Mutating a minibinder against a Chloroflexota response regulator

The target is a response regulator transcription factor from a Chloroflexota bacterium, possibly just one domain of it.

Target sequence: MSFGPPSVLPASPRVVIVDADRRIQQSLADLLGVTGEVQVVGRAGDVRAALELVDRERPDVVLMDPRLPDIDAGLALITGIARAWPSMRVVLTGWNDTAGHMPLDATDTAYVSKSATPEQFSAAIVLACCPV

Starting binder sequence: GEEEEEAYLEREAKEYSASALRWFARKMKVKEVEVLKEDSEFDRDEYILLRRRVLFKVKGKSYLLQVVYRKDPETGETGFLHSLRRLTEEEAAQ

The two are predicted to dock like this:
Amino acid sequence: MSFGPPSVLPASPRVVIVDADRRIQQSLADLLGVTGEVQVVGRAGDVRAALELVDRERPDVVLMDPRLPDIDAGLALITGIARAWPSMRVVLTGWNDTAGHMPLDATDTAYVSKSATPEQFSAAIVLACCPV
Amino acid sequence: GEEEEEAYLEREAKEYSASALRWFARKMKVKEVEVLKEDSEFDRDEYILLRRRVLFKVKGKSYLLQVVYRKDPETGETGFLHSLRRLTEEEAAQ
């Protein structure tokens, strides 16, 4: 741990949203962007579009529902992102305990329910983006 | 029955919207938001059962909060979803 002053001055985290449902994509983008604490830089509805978008935008966080269209596809996307961009954070979302179907590393992956309050949603994204 | 469930859902949506407004007021560092209009509507389309809308102002800017009780088309699971966005001046004028 460094004893010097923190050298990081956080800019608004850049977030990509990945969700097969366009209406959910829009609602999440609006919610996350409304306070100015995060910048939503793109939205994608499938694995291929998500990879292209992540490669183009290089976000700080990918907020993802792994059903793309199934959880195996979402796991493959998560694995691909981790391999290609090791510093990129993934936050999972879903309606049920989607996290119960996927092995999650609590230090590197967080989960937030789509039914969570705006406070919980926003906090999950901000915490994932906070260095140290 | 259905009437009791609808009353319950409307009560929950009102509480969710009130909680979200309190959270947003805290984020904007105001005591409370200025609610301009609010309503709840049971919607019978395939995916949305209840939509609550709250139009409000903070620091001269208008916002629309929606709390929607919806059904996932793939799994049939239901749940509340919040959306909150800033409105343009035209949208706010209705």

All structures and binding effects here are predictions, not measurements, and may be mistaken.

The first binder mutation, L84M, is predicted to boost binding. On strand 4, both leucine and methionine rest against target V34, while elsewhere binder K27 loses its packing against target E37. The longer, more flexible methionine may fit this hydrophobic spot better, though the contacts show no clear reason. This mutant becomes the template, the best design so far, on which new mutants are built and against which they are judged.

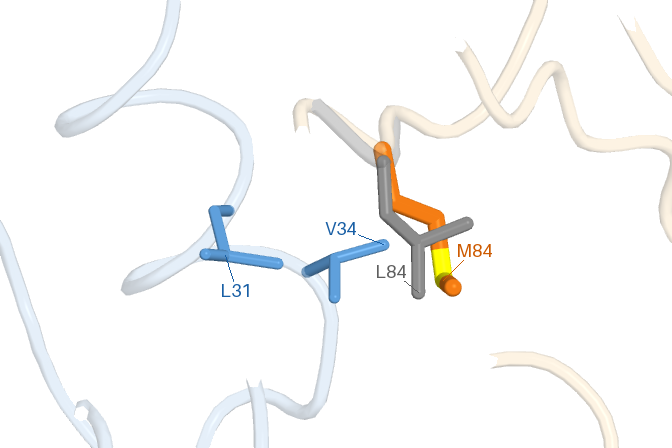
L84M beside target L31 and V34, with the old side chain in gray, the new one in orange and target residues in blue. Dashes in these pictures mark polar contacts in a single prediction; the discussion ignores those that don't recur across predictions.

The double mutant R70Y/M84L is predicted to diminish binding sharply. In the template, R70 on strand 3 forms a salt bridge with target D21 and lies against target I24 and W95. The mutant gives up that charge, undoes the methionine, and cannot be placed reliably on the target. Either change could be responsible, and neither is kept.

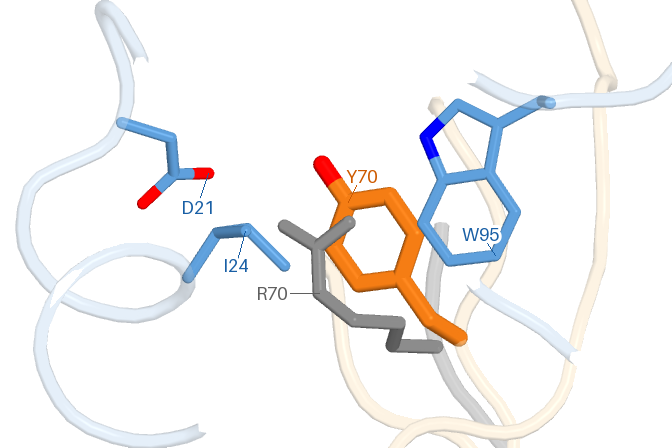
R70Y, overlaid on the template's pose, with target D21, I24 and W95.

With K27P/D45N, predicted binding falls steeply. Binder K27, on helix 1, normally touches target T35 and pairs with target E37, whereas binder D45, in a loop, only grazes target R23. No dependable binding mode emerges. Proline removes the charge and tends to break helices, making it the likelier, though unproven, cause.

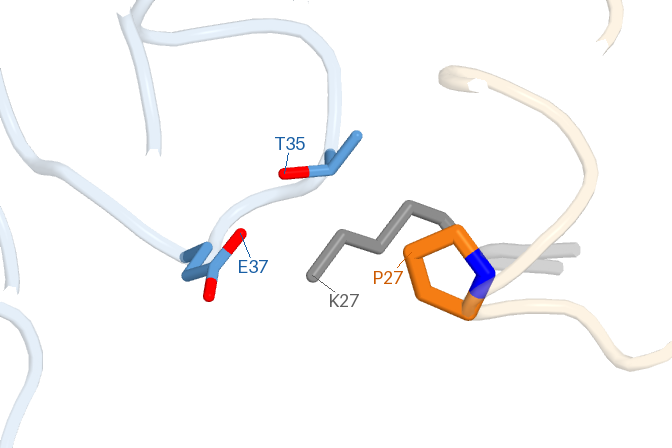
K27P, superimposed on the template's pose, near target T35 and E37.

D39E leaves predicted binding about the same. Neither acid at this strand 1 position makes lasting contact with the target, which probably explains the tolerance. A hydrogen bond from binder E77 to the backbone of target D97 disappears at no evident cost. The template stays as it is.

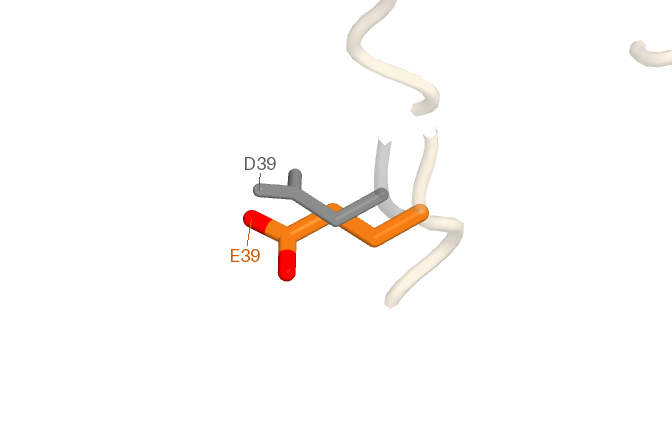
D39E, with no target residue near enough to draw.

K27Y is predicted to diminish binding greatly. Tyrosine cannot replace the lysine's salt bridge to target E37, and its ring may fit poorly beside target T35. The mutant has no convincing placement and is set aside. Because the mutation comes alone, it shows that position 27 is sensitive even without a proline.

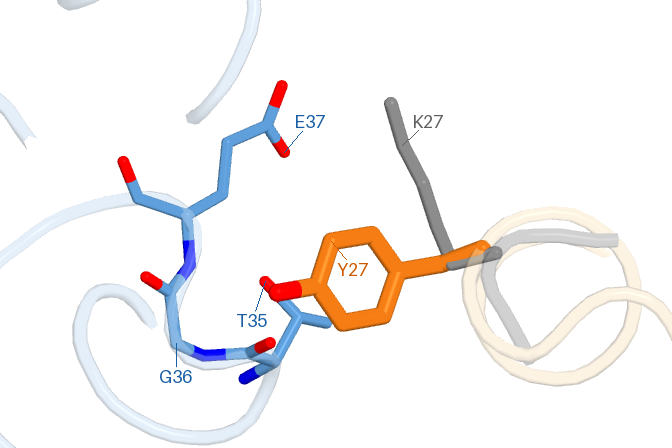
K27Y, laid onto the template's pose, with target T35, G36 and E37.

R86K has little effect on predicted binding. Arginine and lysine at this strand 4 position share a positive charge and merely brush target V34, so the target presumably sees little difference. The template retains arginine.

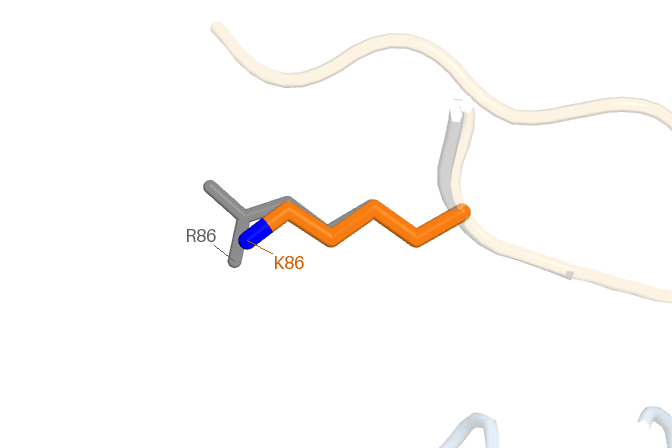
R86K, without any target residue within drawing range.

R70Y on its own leaves predicted binding roughly unchanged. Tyrosine exchanges the salt bridge to target D21 for a hydrogen bond and still covers target I24 and W95, although binder E77 loses its bond to the target D97 backbone. A large side chain with a polar tip seems sufficient here. The drop with R70Y/M84L therefore probably came from losing methionine, or from the combination. R70 stays in the template.

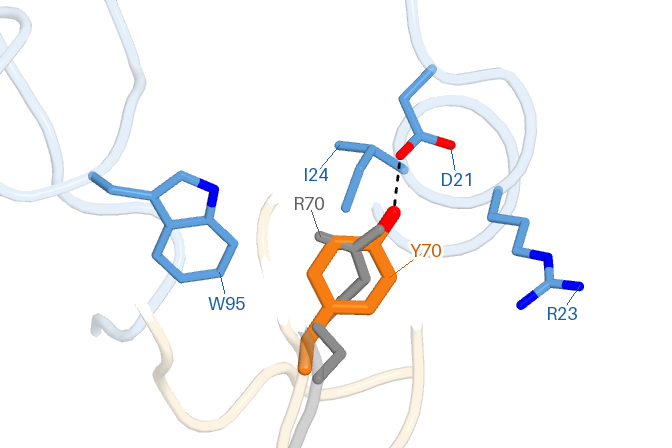
R70Y among target D21, R23, I24 and W95.

E77V/R85K, both on strand 4, is predicted to diminish binding severely. Binder E77 lies against target W95 and hydrogen-bonds to the backbone of target N96 and D97, whereas the short, nonpolar valine scarcely reaches D97. Binder D72 also loses its hydrogen bond to target W95. Lysine at 85 preserves the arginine's contact with target D30, so suspicion falls mainly on E77V. Both are dropped.

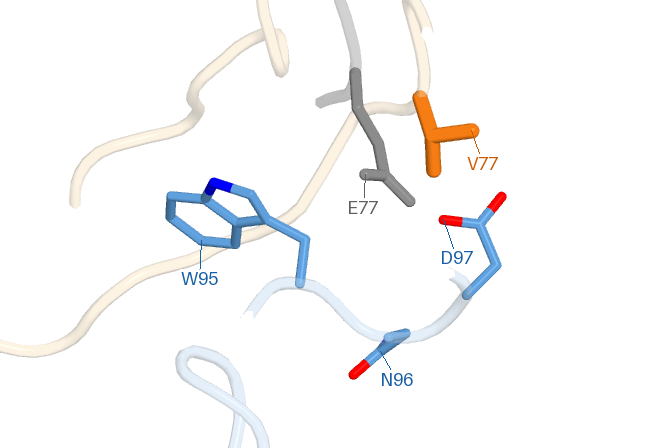
E77V next to target W95, N96 and D97.

For K27Y/P73R, the prediction is much diminished binding. The binder's loop residue P73 has no steady contact to lose, and the mutant's position on the target is uncertain. K27Y was already very damaging alone, so the only lesson about P73R is that it fails to rescue it.

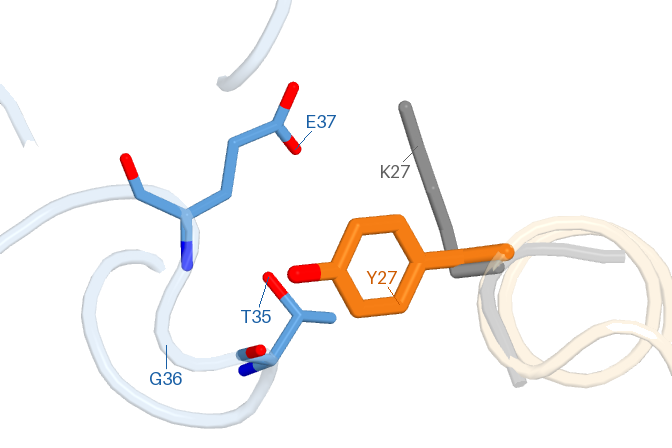
K27Y from the double mutant, overlaid on the template's pose beside target T35, G36 and E37.

K27R/S83I also brings a large predicted loss, and no trustworthy complex. Arginine keeps the charge that pairs with target E37 but changes its shape and reach. On strand 4, isoleucine puts a branched, hydrophobic group where the small binder S83 meets target S27. Either position 27 needs more than a positive charge, or position 83 lacks room, or both.

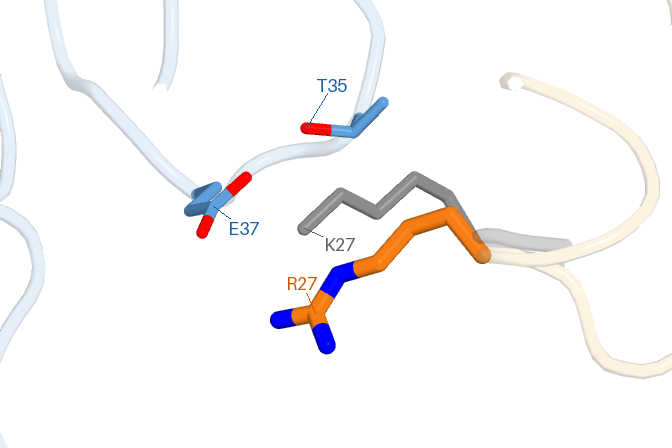
K27R, set on the template's pose, with target T35 and E37.

Y16R/E74R is predicted to boost binding. On helix 1, Y16 has no stable contact, but arginine reaches a hydrogen bond with the backbone of target S115. Binder H82 gains one with the neighboring backbone of target A116. Loop position 74 only trades a glancing contact with target R67 for similar ones with target A20 and P69. The new hydrogen bonds are a plausible explanation, though neither mutation is tested alone. Both are carried into the new template.

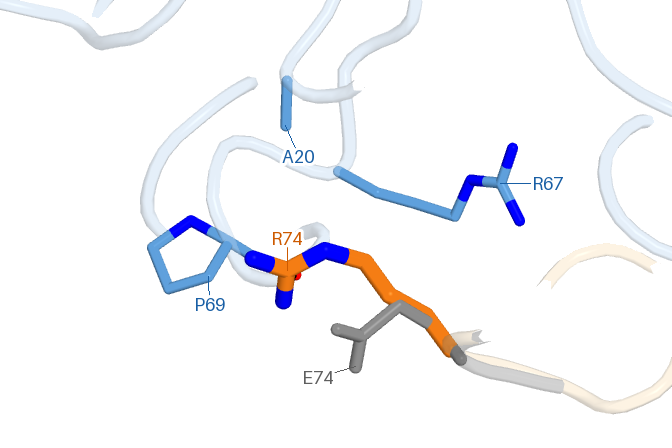
E74R near target A20, R67 and P69.

E77L/F80H is expected to diminish binding heavily. In the current template, E77 forms a salt bridge with target R67, contacts target W95 and bonds to the backbone of target D97 and T98. Leucine cannot supply those polar interactions. Binder F80, also on strand 4, has a backbone hydrogen bond with target S115 that histidine could in principle keep. This points toward E77L, but the mutant yields no reliable structure to check.

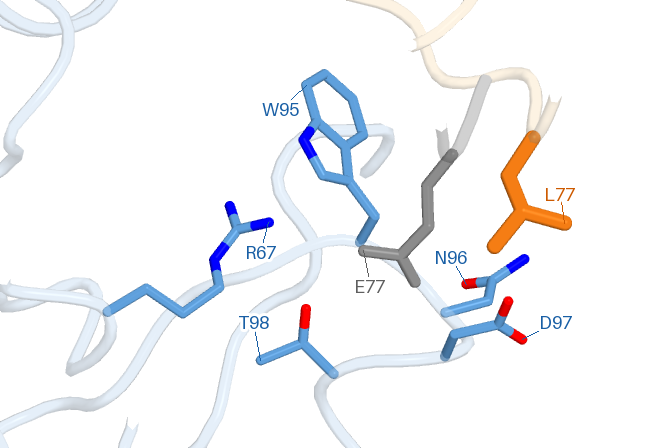
E77L, overlaid on the template's pose, with target R67, W95, N96, D97 and T98.

Predicted binding holds steady with Y47D/R74D. Both positions lie in binder loops: D47 gains a salt bridge with target R23, while D74 loses the arginine's faint contacts with target A20 and P69. An added salt bridge need not help, perhaps because exposed charges already interact well with water. Neither mutation is adopted.

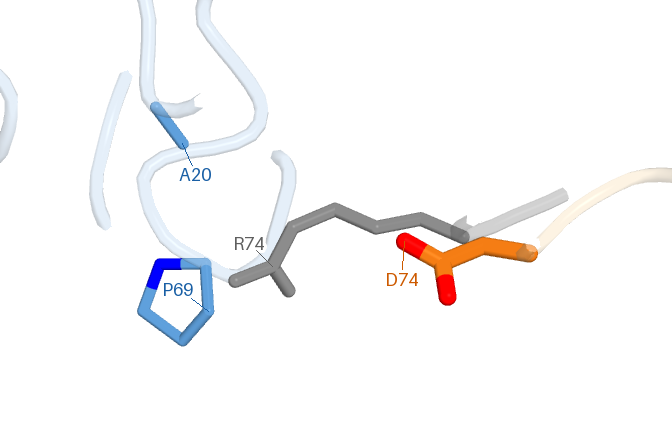
R74D with target A20 and P69.

R16K makes no appreciable difference to predicted binding. Lysine loses the hydrogen bond to target S115, while binder H82 gains contact with target L31 and binder E77 loses contact with target D97. The arginine's bond thus looks dispensable, which weakens it as the sole explanation for the earlier gain. The template keeps R16.

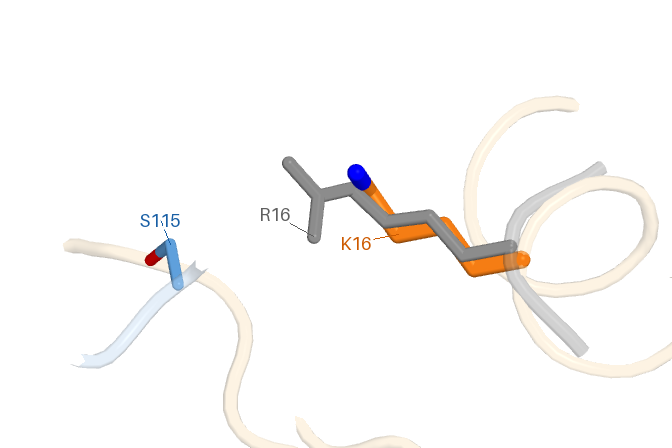
R16K beside target S115.

R74F/T75S is likewise predicted to be neutral. In this binder loop, phenylanine finds no steady partner, and serine skims target R67 just as threonine does. Binder D72 loses its hydrogen bond to target W95, and binder E77 loses its contact with the like-charged target D97. These shifts may be minor or may cancel, and the template is unchanged.

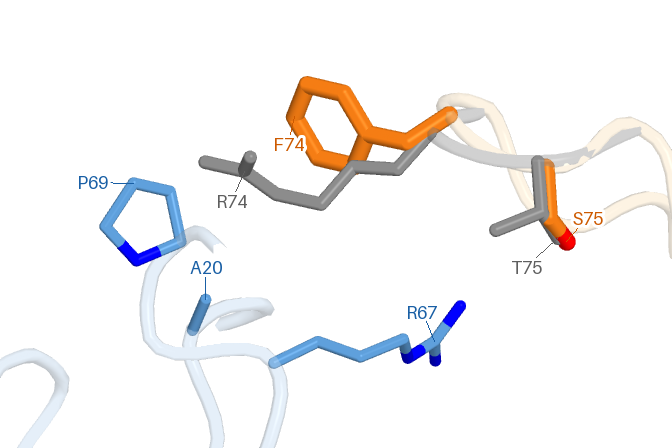
R74F/T75S near target A20, R67 and P69.

A20P is predicted to diminish binding drastically. The binder's small A20 sits against target P118, and with proline there the binder finds no well-defined placement. Proline lacks the backbone hydrogen that a helix needs, so it probably distorts helix 1, which also presents W23, F24 and K27 to the target.

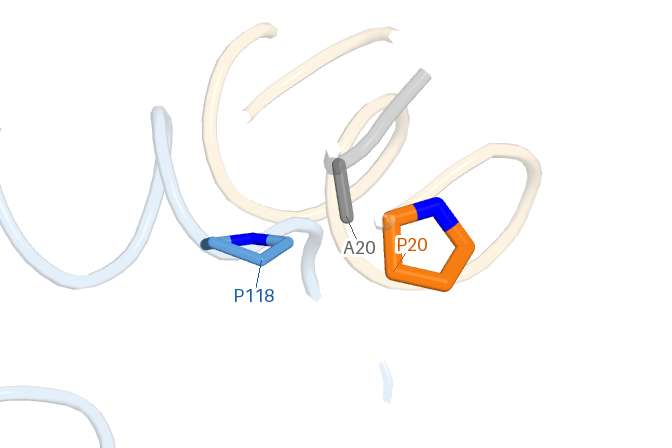
A20P, superimposed on the template's pose, beside target P118.

E77Q leaves predicted binding essentially where it was. Glutamine gives up the salt bridge to target R67 and the backbone bonds to target D97 and T98, but stays against target W95 and hydrogen-bonds to target N96. It also removes a negative charge from beside target D97. Taken with the valine and leucine mutants, this suggests that reach and hydrogen bonding matter more than charge. E77 is retained.

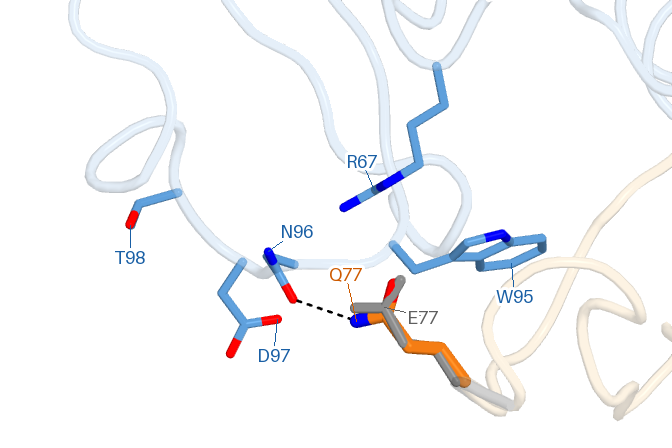
E77Q among target R67, W95, N96, D97 and T98.

A20E/D72Y is predicted to diminish binding by a wide margin. Glutamate brings bulk and charge to the contact with target P118. On strand 3, tyrosine replaces an aspartate that pairs with target R67 and both touches and hydrogen-bonds to target W95. Either change could explain why no credible complex forms, and neither is kept.

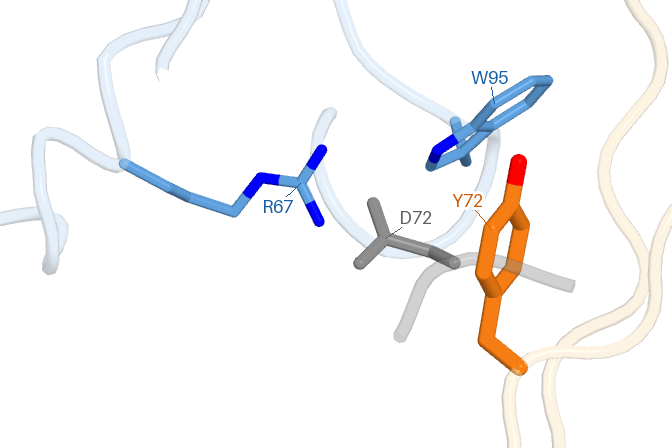
D72Y, laid onto the template's pose, with target R67 and W95.

The best design overall is Y16R/E74R/L84M, which is predicted to bind far better than the starting binder.

Final binder sequence: GEEEEEAYLEREAKERSASALRWFARKMKVKEVEVLKEDSEFDRDEYILLRRRVLFKVKGKSYLLQVVYRKDPRTGETGFLHSMRRLTEEEAAQ

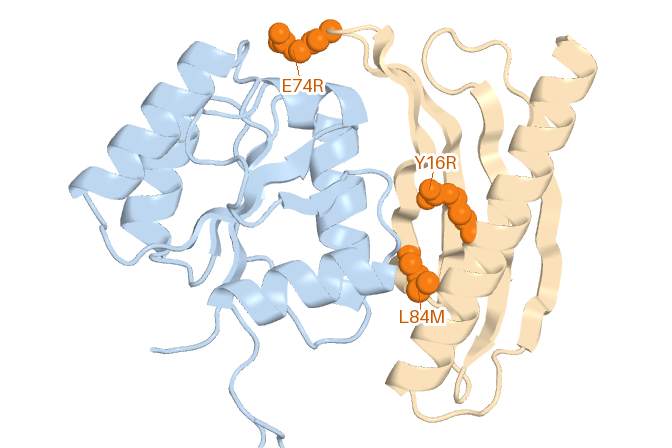
The whole final complex, with the target in pale blue, the binder in pale orange and the side chains of Y16R/E74R/L84M as orange spheres.

The predictions favor a binder that covers target V34, T35 and P118 with nonpolar side chains: a small alanine at 20, aromatics at 23, 24 and 63, and methionine over leucine at 84. Lysine is favored at 27, facing target E37. The three aromatics, like binder L81 against target I24 and W95 and binder H82 against target P118, were never varied, so their roles rest on modelled contacts alone.

Around target W95, the predictions favor side chains that both pack and make polar bonds: arginine or tyrosine at 70 toward target D21, glutamate or glutamine at 77, and probably aspartate at 72 toward target R67. Arginine and lysine serve about equally at 16, position 74 accepts varied chemistry, and 39 and 86 tolerate conservative swaps. The predictions argue against proline in the contacting stretch of helix 1 and tyrosine at 27. With less certainty, since the evidence comes from double mutants, they also disfavor aliphatic residues at 77, arginine at 27, and larger side chains at 20, 72 and 83.